An arginine on one of the target's loops reaches past the nanobody's binding loops to lie against a framework tryptophan. The target is a fluoroacetyl-CoA-specific thioesterase-like domain-containing protein from Actinomycetota, possibly just one domain of it. All structures here are computer models, and every effect on binding is predicted from them rather than measured.

Target sequence: MAGMELGPGLRADIEVTVGRDDTAERVGSGDVPVLATPRLLALAEAATVRAVAGRLGEGRTSVGTRVELNHRAASPVGARVTVTAELTAVDGRRLSFAVSATDDRGTVVGDGIVERVVVDRARFLDGVAR

Starting nanobody (VHH): QVQLVESGGGLVQAGGSLRLSCAASGFTGHIPAMAWYRQAPGKEREWVAAIISANGRTRYADSVKGRFTISRDNAKNTVYLQMNSLKPEDTAVYYCNVAAFTPRGGAEEYWGQGTQVTVSA

This is the structural model for those sequences.
Amino acid sequence: MAGMELGPGLRADIEVTVGRDDTAERVGSGDVPVLATPRLLALAEAATVRAVAGRLGEGRTSVGTRVELNHRAASPVGARVTVTAELTAVDGRRLSFAVSATDDRGTVVGDGIVERVVVDRARFLDGVAR
Amino acid sequence: QVQLVESGGGLVQAGGSLRLSCAASGFTGHIPAMAWYRQAPGKEREWVAAIISANGRTRYADSVKGRFTISRDNAKNTVYLQMNSLKPEDTAVYYCNVAAFTPRGGAEEYWGQGTQVTVSA
């Protein structure tokens, strides 16, 4: 069986075309028809999940714990945005990622850091239910 | 240290071709996107073309669509701009722009020094 290691350099990309339901006015985070910052954050976290997919081990998952995000430019409906995440550090169960969002012009429209913690899925859910 | 070095500019007659290169070095992180911009004398810098690393998707300004082709050699961290059917209006300094992850995390844009393209009638 091929070895799969959780380590720096793991990377993934997610591409979206901004829809009306992704806009600040539709999600309630503002009143303009451009990509909402909470939606960009969600895409960044999704990219981090994809970057480590299959690498956490049986019975494990990861949960987001901290985000730093710069949203540098507006993306109107119809814009294509590519969100890239790369694992930059593993410190025990803590995972740190660099993230960026670029538009079709190659401009950085957002960037930042996402931190996640690896947890046992069953134990984590049991703790939340109590 | 981060460096972007453009090359391939020069003087060419209208209808001719040039191929620009931009070699990126000193980057310690991933490069999500690379682009070309240009600036003619007395004008603002304008976007020309871009390539997105993740899927190789390319985009072009309307003024160059069908004549210019952007491509990338990931192994060499080099982006190219093949310019065909050149017109005097294409005369400008051409700049490489690179979006790259930084050691802190996150990303920044870097600019090259530019290479002159002159298209004579």

Numbering runs sequentially along each chain, with no antibody scheme. The arginine is target R105, which packs against binder W47 and A50 and takes a hydrogen bond from W47 at its backbone. The rest of the site consists mainly of that loop's other residues and a face of β-strands. In CDR1, binder H30 meets target R11. In CDR2, binder R57 forms salt bridges with target E15 and D104, and binder R59 also pairs with D104. In CDR3, binder F101 lies across the strands, while binder E109 rests on target T107 and V108. Each trial mutates the working design, meaning the best so far, and is compared with it.

Trial 1 is R104→S in CDR3, and predicted affinity falls sharply. Both the arginine and the serine only graze target I113, so the direct contacts do not explain the loss. The backbone hydrogen bond from binder G106 to target G112 disappears, which may indicate a shift in the loop. R104 stays.

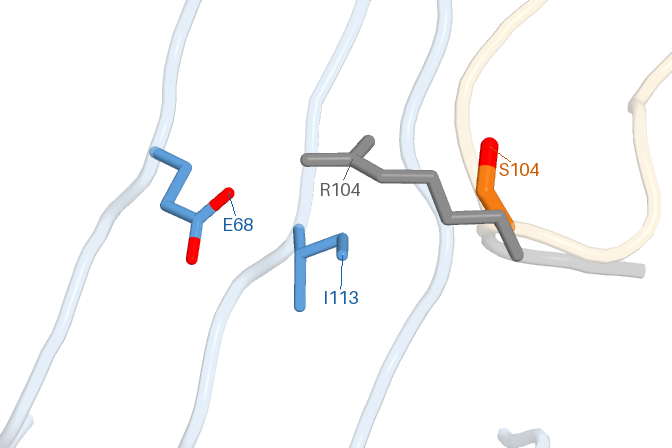
R104→S near target E68 and I113, with the old side chain in gray, the new one in orange and target residues in blue. Each close-up shows one of several predicted models, with close polar atoms joined by dashes; some don't hold up in repeat predictions, and the text doesn't count them.

Trial 2, R57→Q in CDR2, gives a large predicted loss. The arginine bridges target E15 and D104 and packs against target R80 despite their like charge. Glutamine merely brushes E15 and R80, and the bond from binder G106 to target G112 is again missing. Pairing with the acids probably outweighs any repulsion from R80, and a neutral amide cannot replace it. The working design keeps R57.

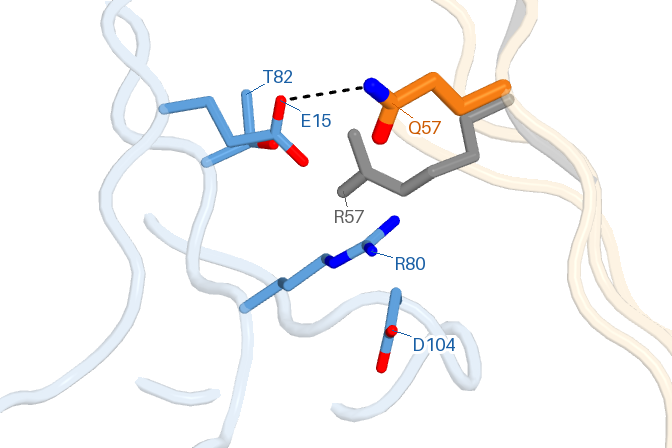
R57→Q with target E15, R80, T82 and D104.

With E109→Q in CDR3, trial 3 ranks higher. Glutamine packs on target T107 and V108 and hydrogen-bonds to the V108 backbone, just as glutamate does, while the bond from binder G106 to target G112 is lost. The contacts alone do not account for the gain. One plausible reading is that a neutral amide keeps the reach and hydrogen bonding of glutamate while costing less to draw out of water. Q109 enters the working design.

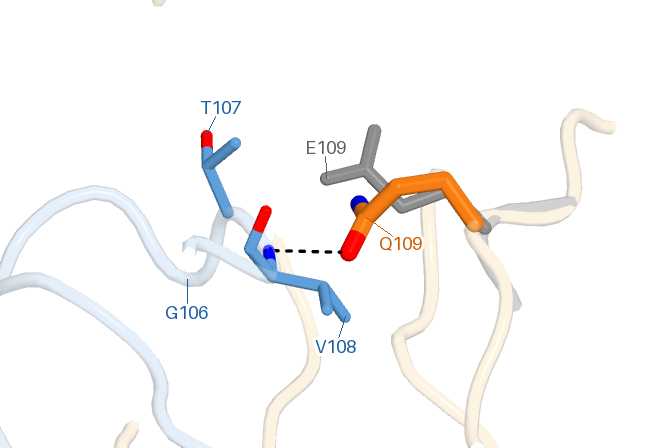
E109→Q beside target G106, T107 and V108.

Trial 4 makes F101→L in CDR3, and predicted binding is essentially unchanged. The phenylalanine covers target T84, A98, V99 and S100. The smaller leucine gives up T84 but holds the others, and binder G106 regains its bond to target G112. This patch seems to accept a hydrophobic side chain without requiring an aromatic ring. With no clear advantage to leucine, F101 remains.

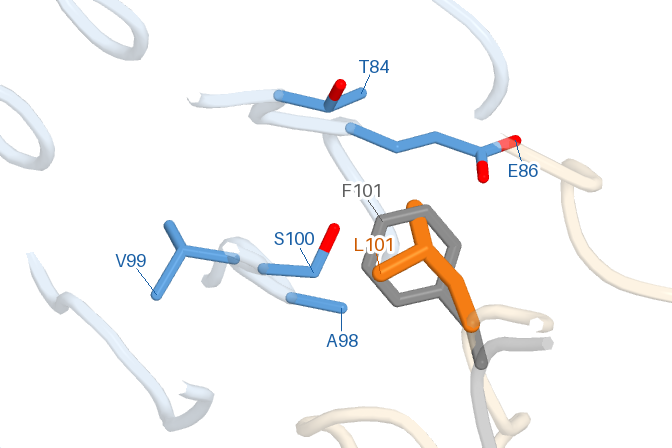
F101→L among target T84, E86, A98, V99 and S100.

In trial 5, binder G106→D in CDR3 greatly reduces predicted binding. The glycine sits lightly against target V99, D111, G112 and I113. Aspartate puts a negative charge close to D111. Although binder P32 picks up target T102, binder I52 leaves target T82 and binder F101 leaves target T84 and A98. Repulsion and added bulk could both be displacing the binder, and this mutation cannot separate them. The glycine is retained.

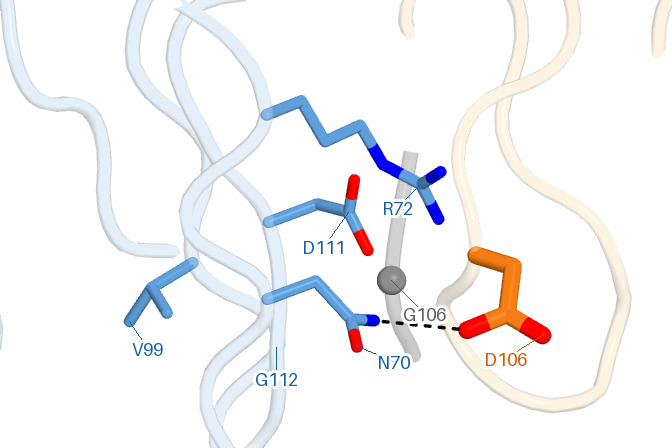
Binder G106→D with target N70, R72, V99, D111 and G112.

Trial 6, S53→A in CDR2, ranks about level with the working design. Neither residue keeps a steady contact with the target, so the hydroxyl appears to have little to do at the interface. The mutation is not carried forward.

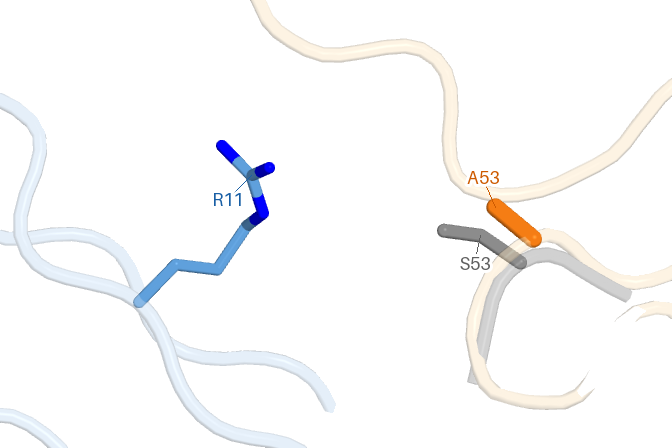
S53→A, shown with target R11.

Trial 7 introduces binder G105→R in CDR3, and the design ranks far lower. The glycine skims target A98, V99, G112 and I113, whereas the arginine finds no lasting partner. Binder P32 gains target T102, but binder A33, I52 and F101 lose their packing on target G106, T82 and T84, respectively. Changes so widely spread suggest that the whole binder shifts, perhaps because the loop needs glycine's small size or backbone freedom. G105 stays.

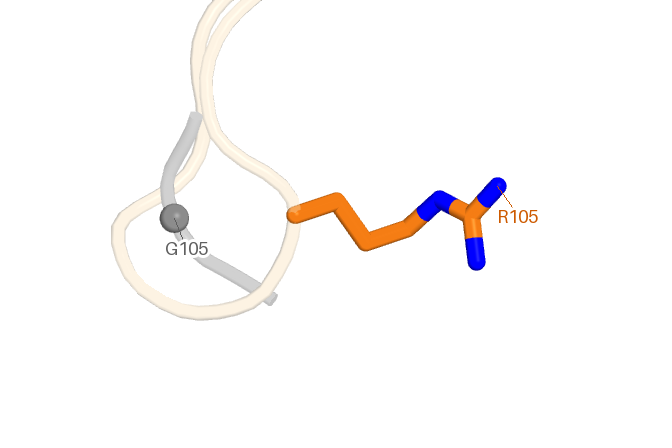
Binder G105→R, with the old binder laid onto the new pose and no target residue near enough to draw.

Q109→F in CDR3, trial 8, brings a large predicted loss. The model cannot place this variant with confidence, so its contacts are unknown. A rigid ring could not make glutamine's side-chain hydrogen bond to the target backbone and may be too bulky here, but both explanations are tentative. Q109 is kept.

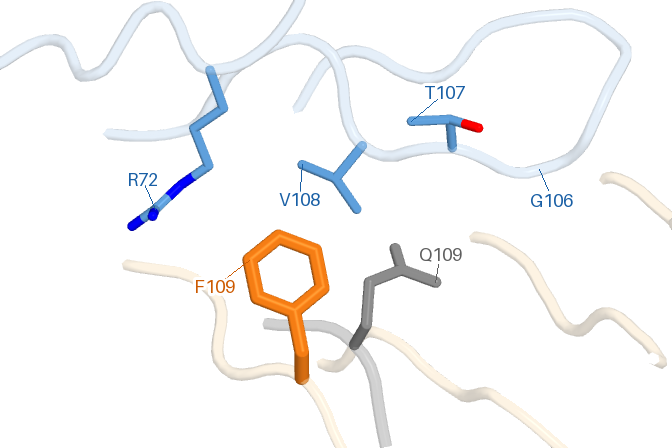
Q109→F with target R72, G106, T107 and V108.

Trial 9 reverses a CDR3 charge with E108→K, and predicted affinity hardly moves. The glutamate forms a salt bridge with target R72, while lysine loses it and only brushes target V108. Compare binder R57: salt bridges need not be equally valuable, and this one may be exposed enough that water substitutes for it. The working design retains E108.

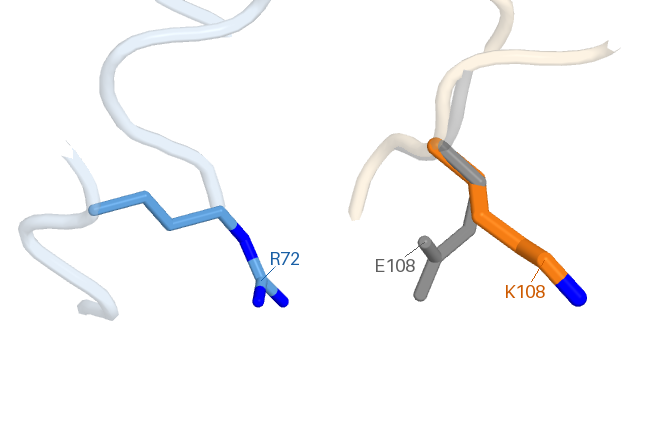
E108→K and target R72.

In trial 10, Q109→V in CDR3, predicted binding is much reduced. Valine still packs on target V108, but lacks both the contact with T107 and the hydrogen bond to the V108 backbone. Neighboring binder A107 also comes off V108. Taken with glutamate and phenylalanine, this suggests that the position needs a long, flexible side chain with a polar tip. Glutamine stays.

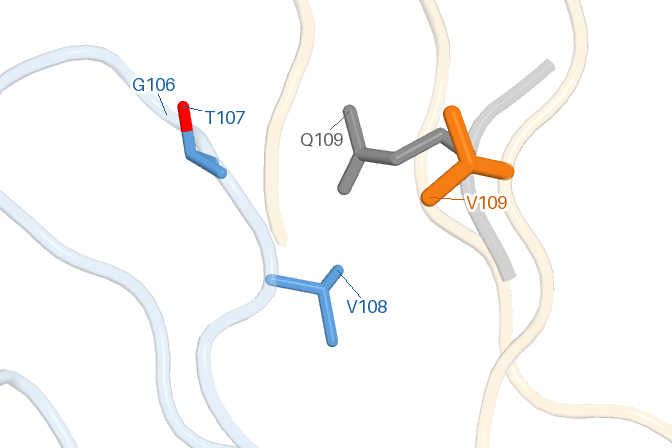
Q109→V beside target G106, T107 and V108.

Trial 11 makes P32→L in CDR1, for a large predicted gain. Proline only just reaches target T84, S100 and T102, whereas leucine packs against T84 and S100, on the same patch as binder F101. Threonine and serine are polar, but their carbon atoms offer packing surface, and leucine probably fills space that proline leaves open. L32 joins Q109 in the working design.

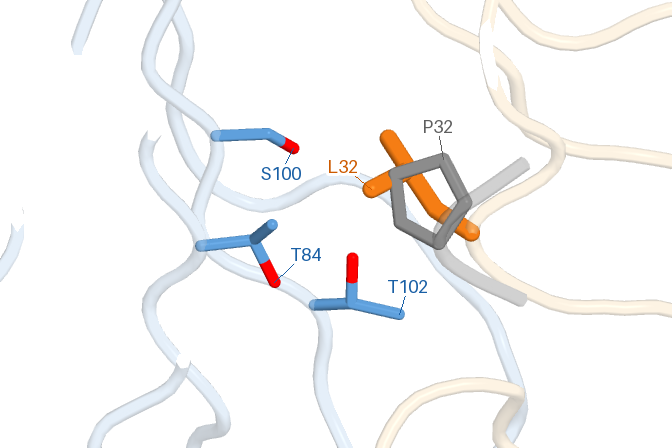
P32→L with target T84, S100 and T102.

With L32→S at the same CDR1 position, trial 12 shows a steep fall in predicted affinity. Serine loses the packing on target T84 and S100 and barely reaches T102. Binder H30 gains a hydrogen bond to target E86, but binder R57 loses its salt bridge to target D104, and binder Q109 its bond to the target V108 backbone. Proline and serine both fall short of the surface, supporting the inference that leucine's nonpolar reach matters. L32 is retained.

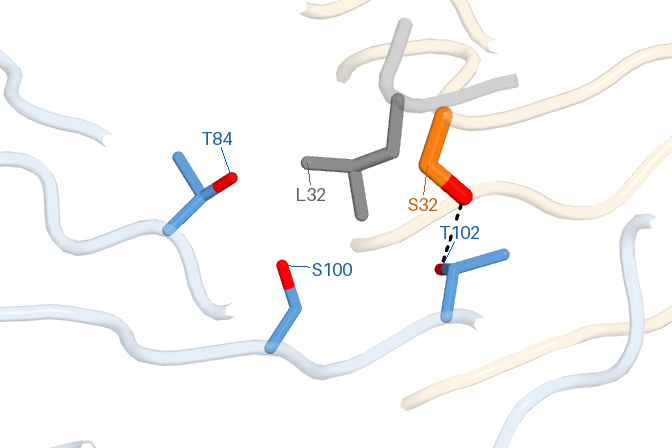
L32→S with target T84, S100 and T102.

Trial 13, binder A99→F in CDR3, ranks much lower. Alanine lightly touches target G106 and V108, while phenylalanine packs on target S100, T102 and V108, and binder R57 gains packing on target R80. However, binder L32 loses target S100, binder A107 loses target V108, and binder Q109 loses a hydrogen bond to the target G106 backbone. The ring seems to make its contacts by crowding out its neighbors, so added packing is not automatically useful. A99 stays.

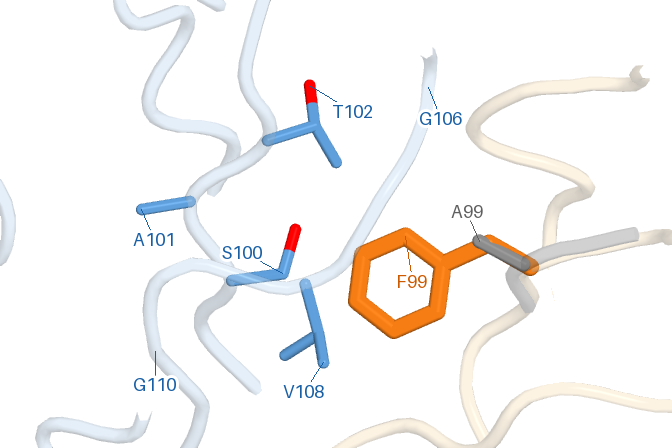
Binder A99→F among target S100, A101, T102, G106, V108 and G110.

Trial 14 is H30→R in CDR1, with no clear change in predicted binding. Both side chains pack on target R11, though arginine brings a like charge close to it. Binder L32 loses contact with target S100, and binder F101 with target E86. The contacts do not show why these changes cost so little. H30 remains.

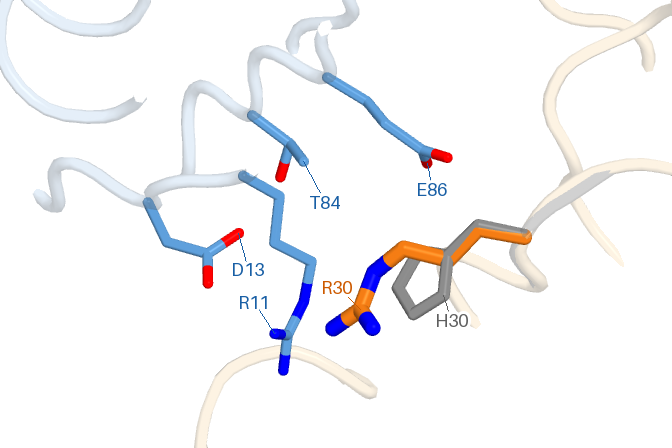
H30→R with target R11, D13, T84 and E86.

In trial 15, F101→D in CDR3, the predicted loss is large. Aspartate forms a salt bridge with target R11, but sits near the like charge of E86 and gives up phenylalanine's packing across the strands. Binder L32 also moves from target T84 and S100 to T102. Since leucine is tolerated at position 101, the likely requirement is nonpolar bulk, which the new salt bridge does not replace. F101 is kept.

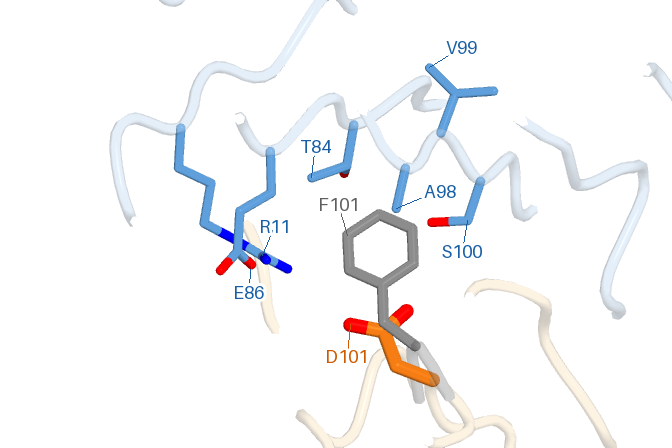
F101→D with target R11, T84, E86, A98, V99 and S100.

The best design overall carries P32→L and E109→Q. It ranks far higher than the start, and its interface is predicted with confidence.

Final sequence: QVQLVESGGGLVQAGGSLRLSCAASGFTGHILAMAWYRQAPGKEREWVAAIISANGRTRYADSVKGRFTISRDNAKNTVYLQMNSLKPEDTAVYYCNVAAFTPRGGAEQYWGQGTQVTVSA

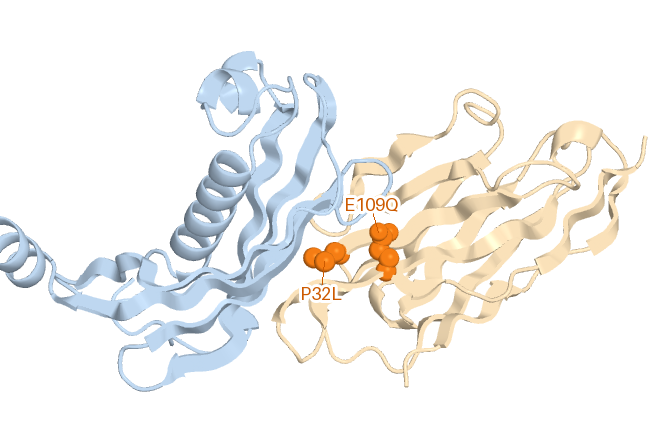
The whole final complex, with the target in pale blue, the binder in pale orange and side chains that differ from the start as orange spheres.

For this target, the predictions favor hydrophobic cover over the strand patch around target T84 and S100, supplied by leucine at binder position 32 and phenylalanine or leucine at 101. They favor arginine at binder 57, facing target E15 and D104, and glutamine at binder 109, bonding to the backbone of target G106 and V108. Binder W47 and A50 against target R105, and binder R59 against target D104, persist in the final model but are untested. Binder 30, 53 and 108 tolerate the substitutions tried.

The predictions also favor keeping alanine at binder 99, glycine at 105 and 106, and arginine at 104, though the reason for that arginine is unclear. The changes to avoid are bulk at those small residues, an acid close to target E86 or D111, a short side chain at binder 32, and a hydrophobic replacement for the glutamine at binder 109.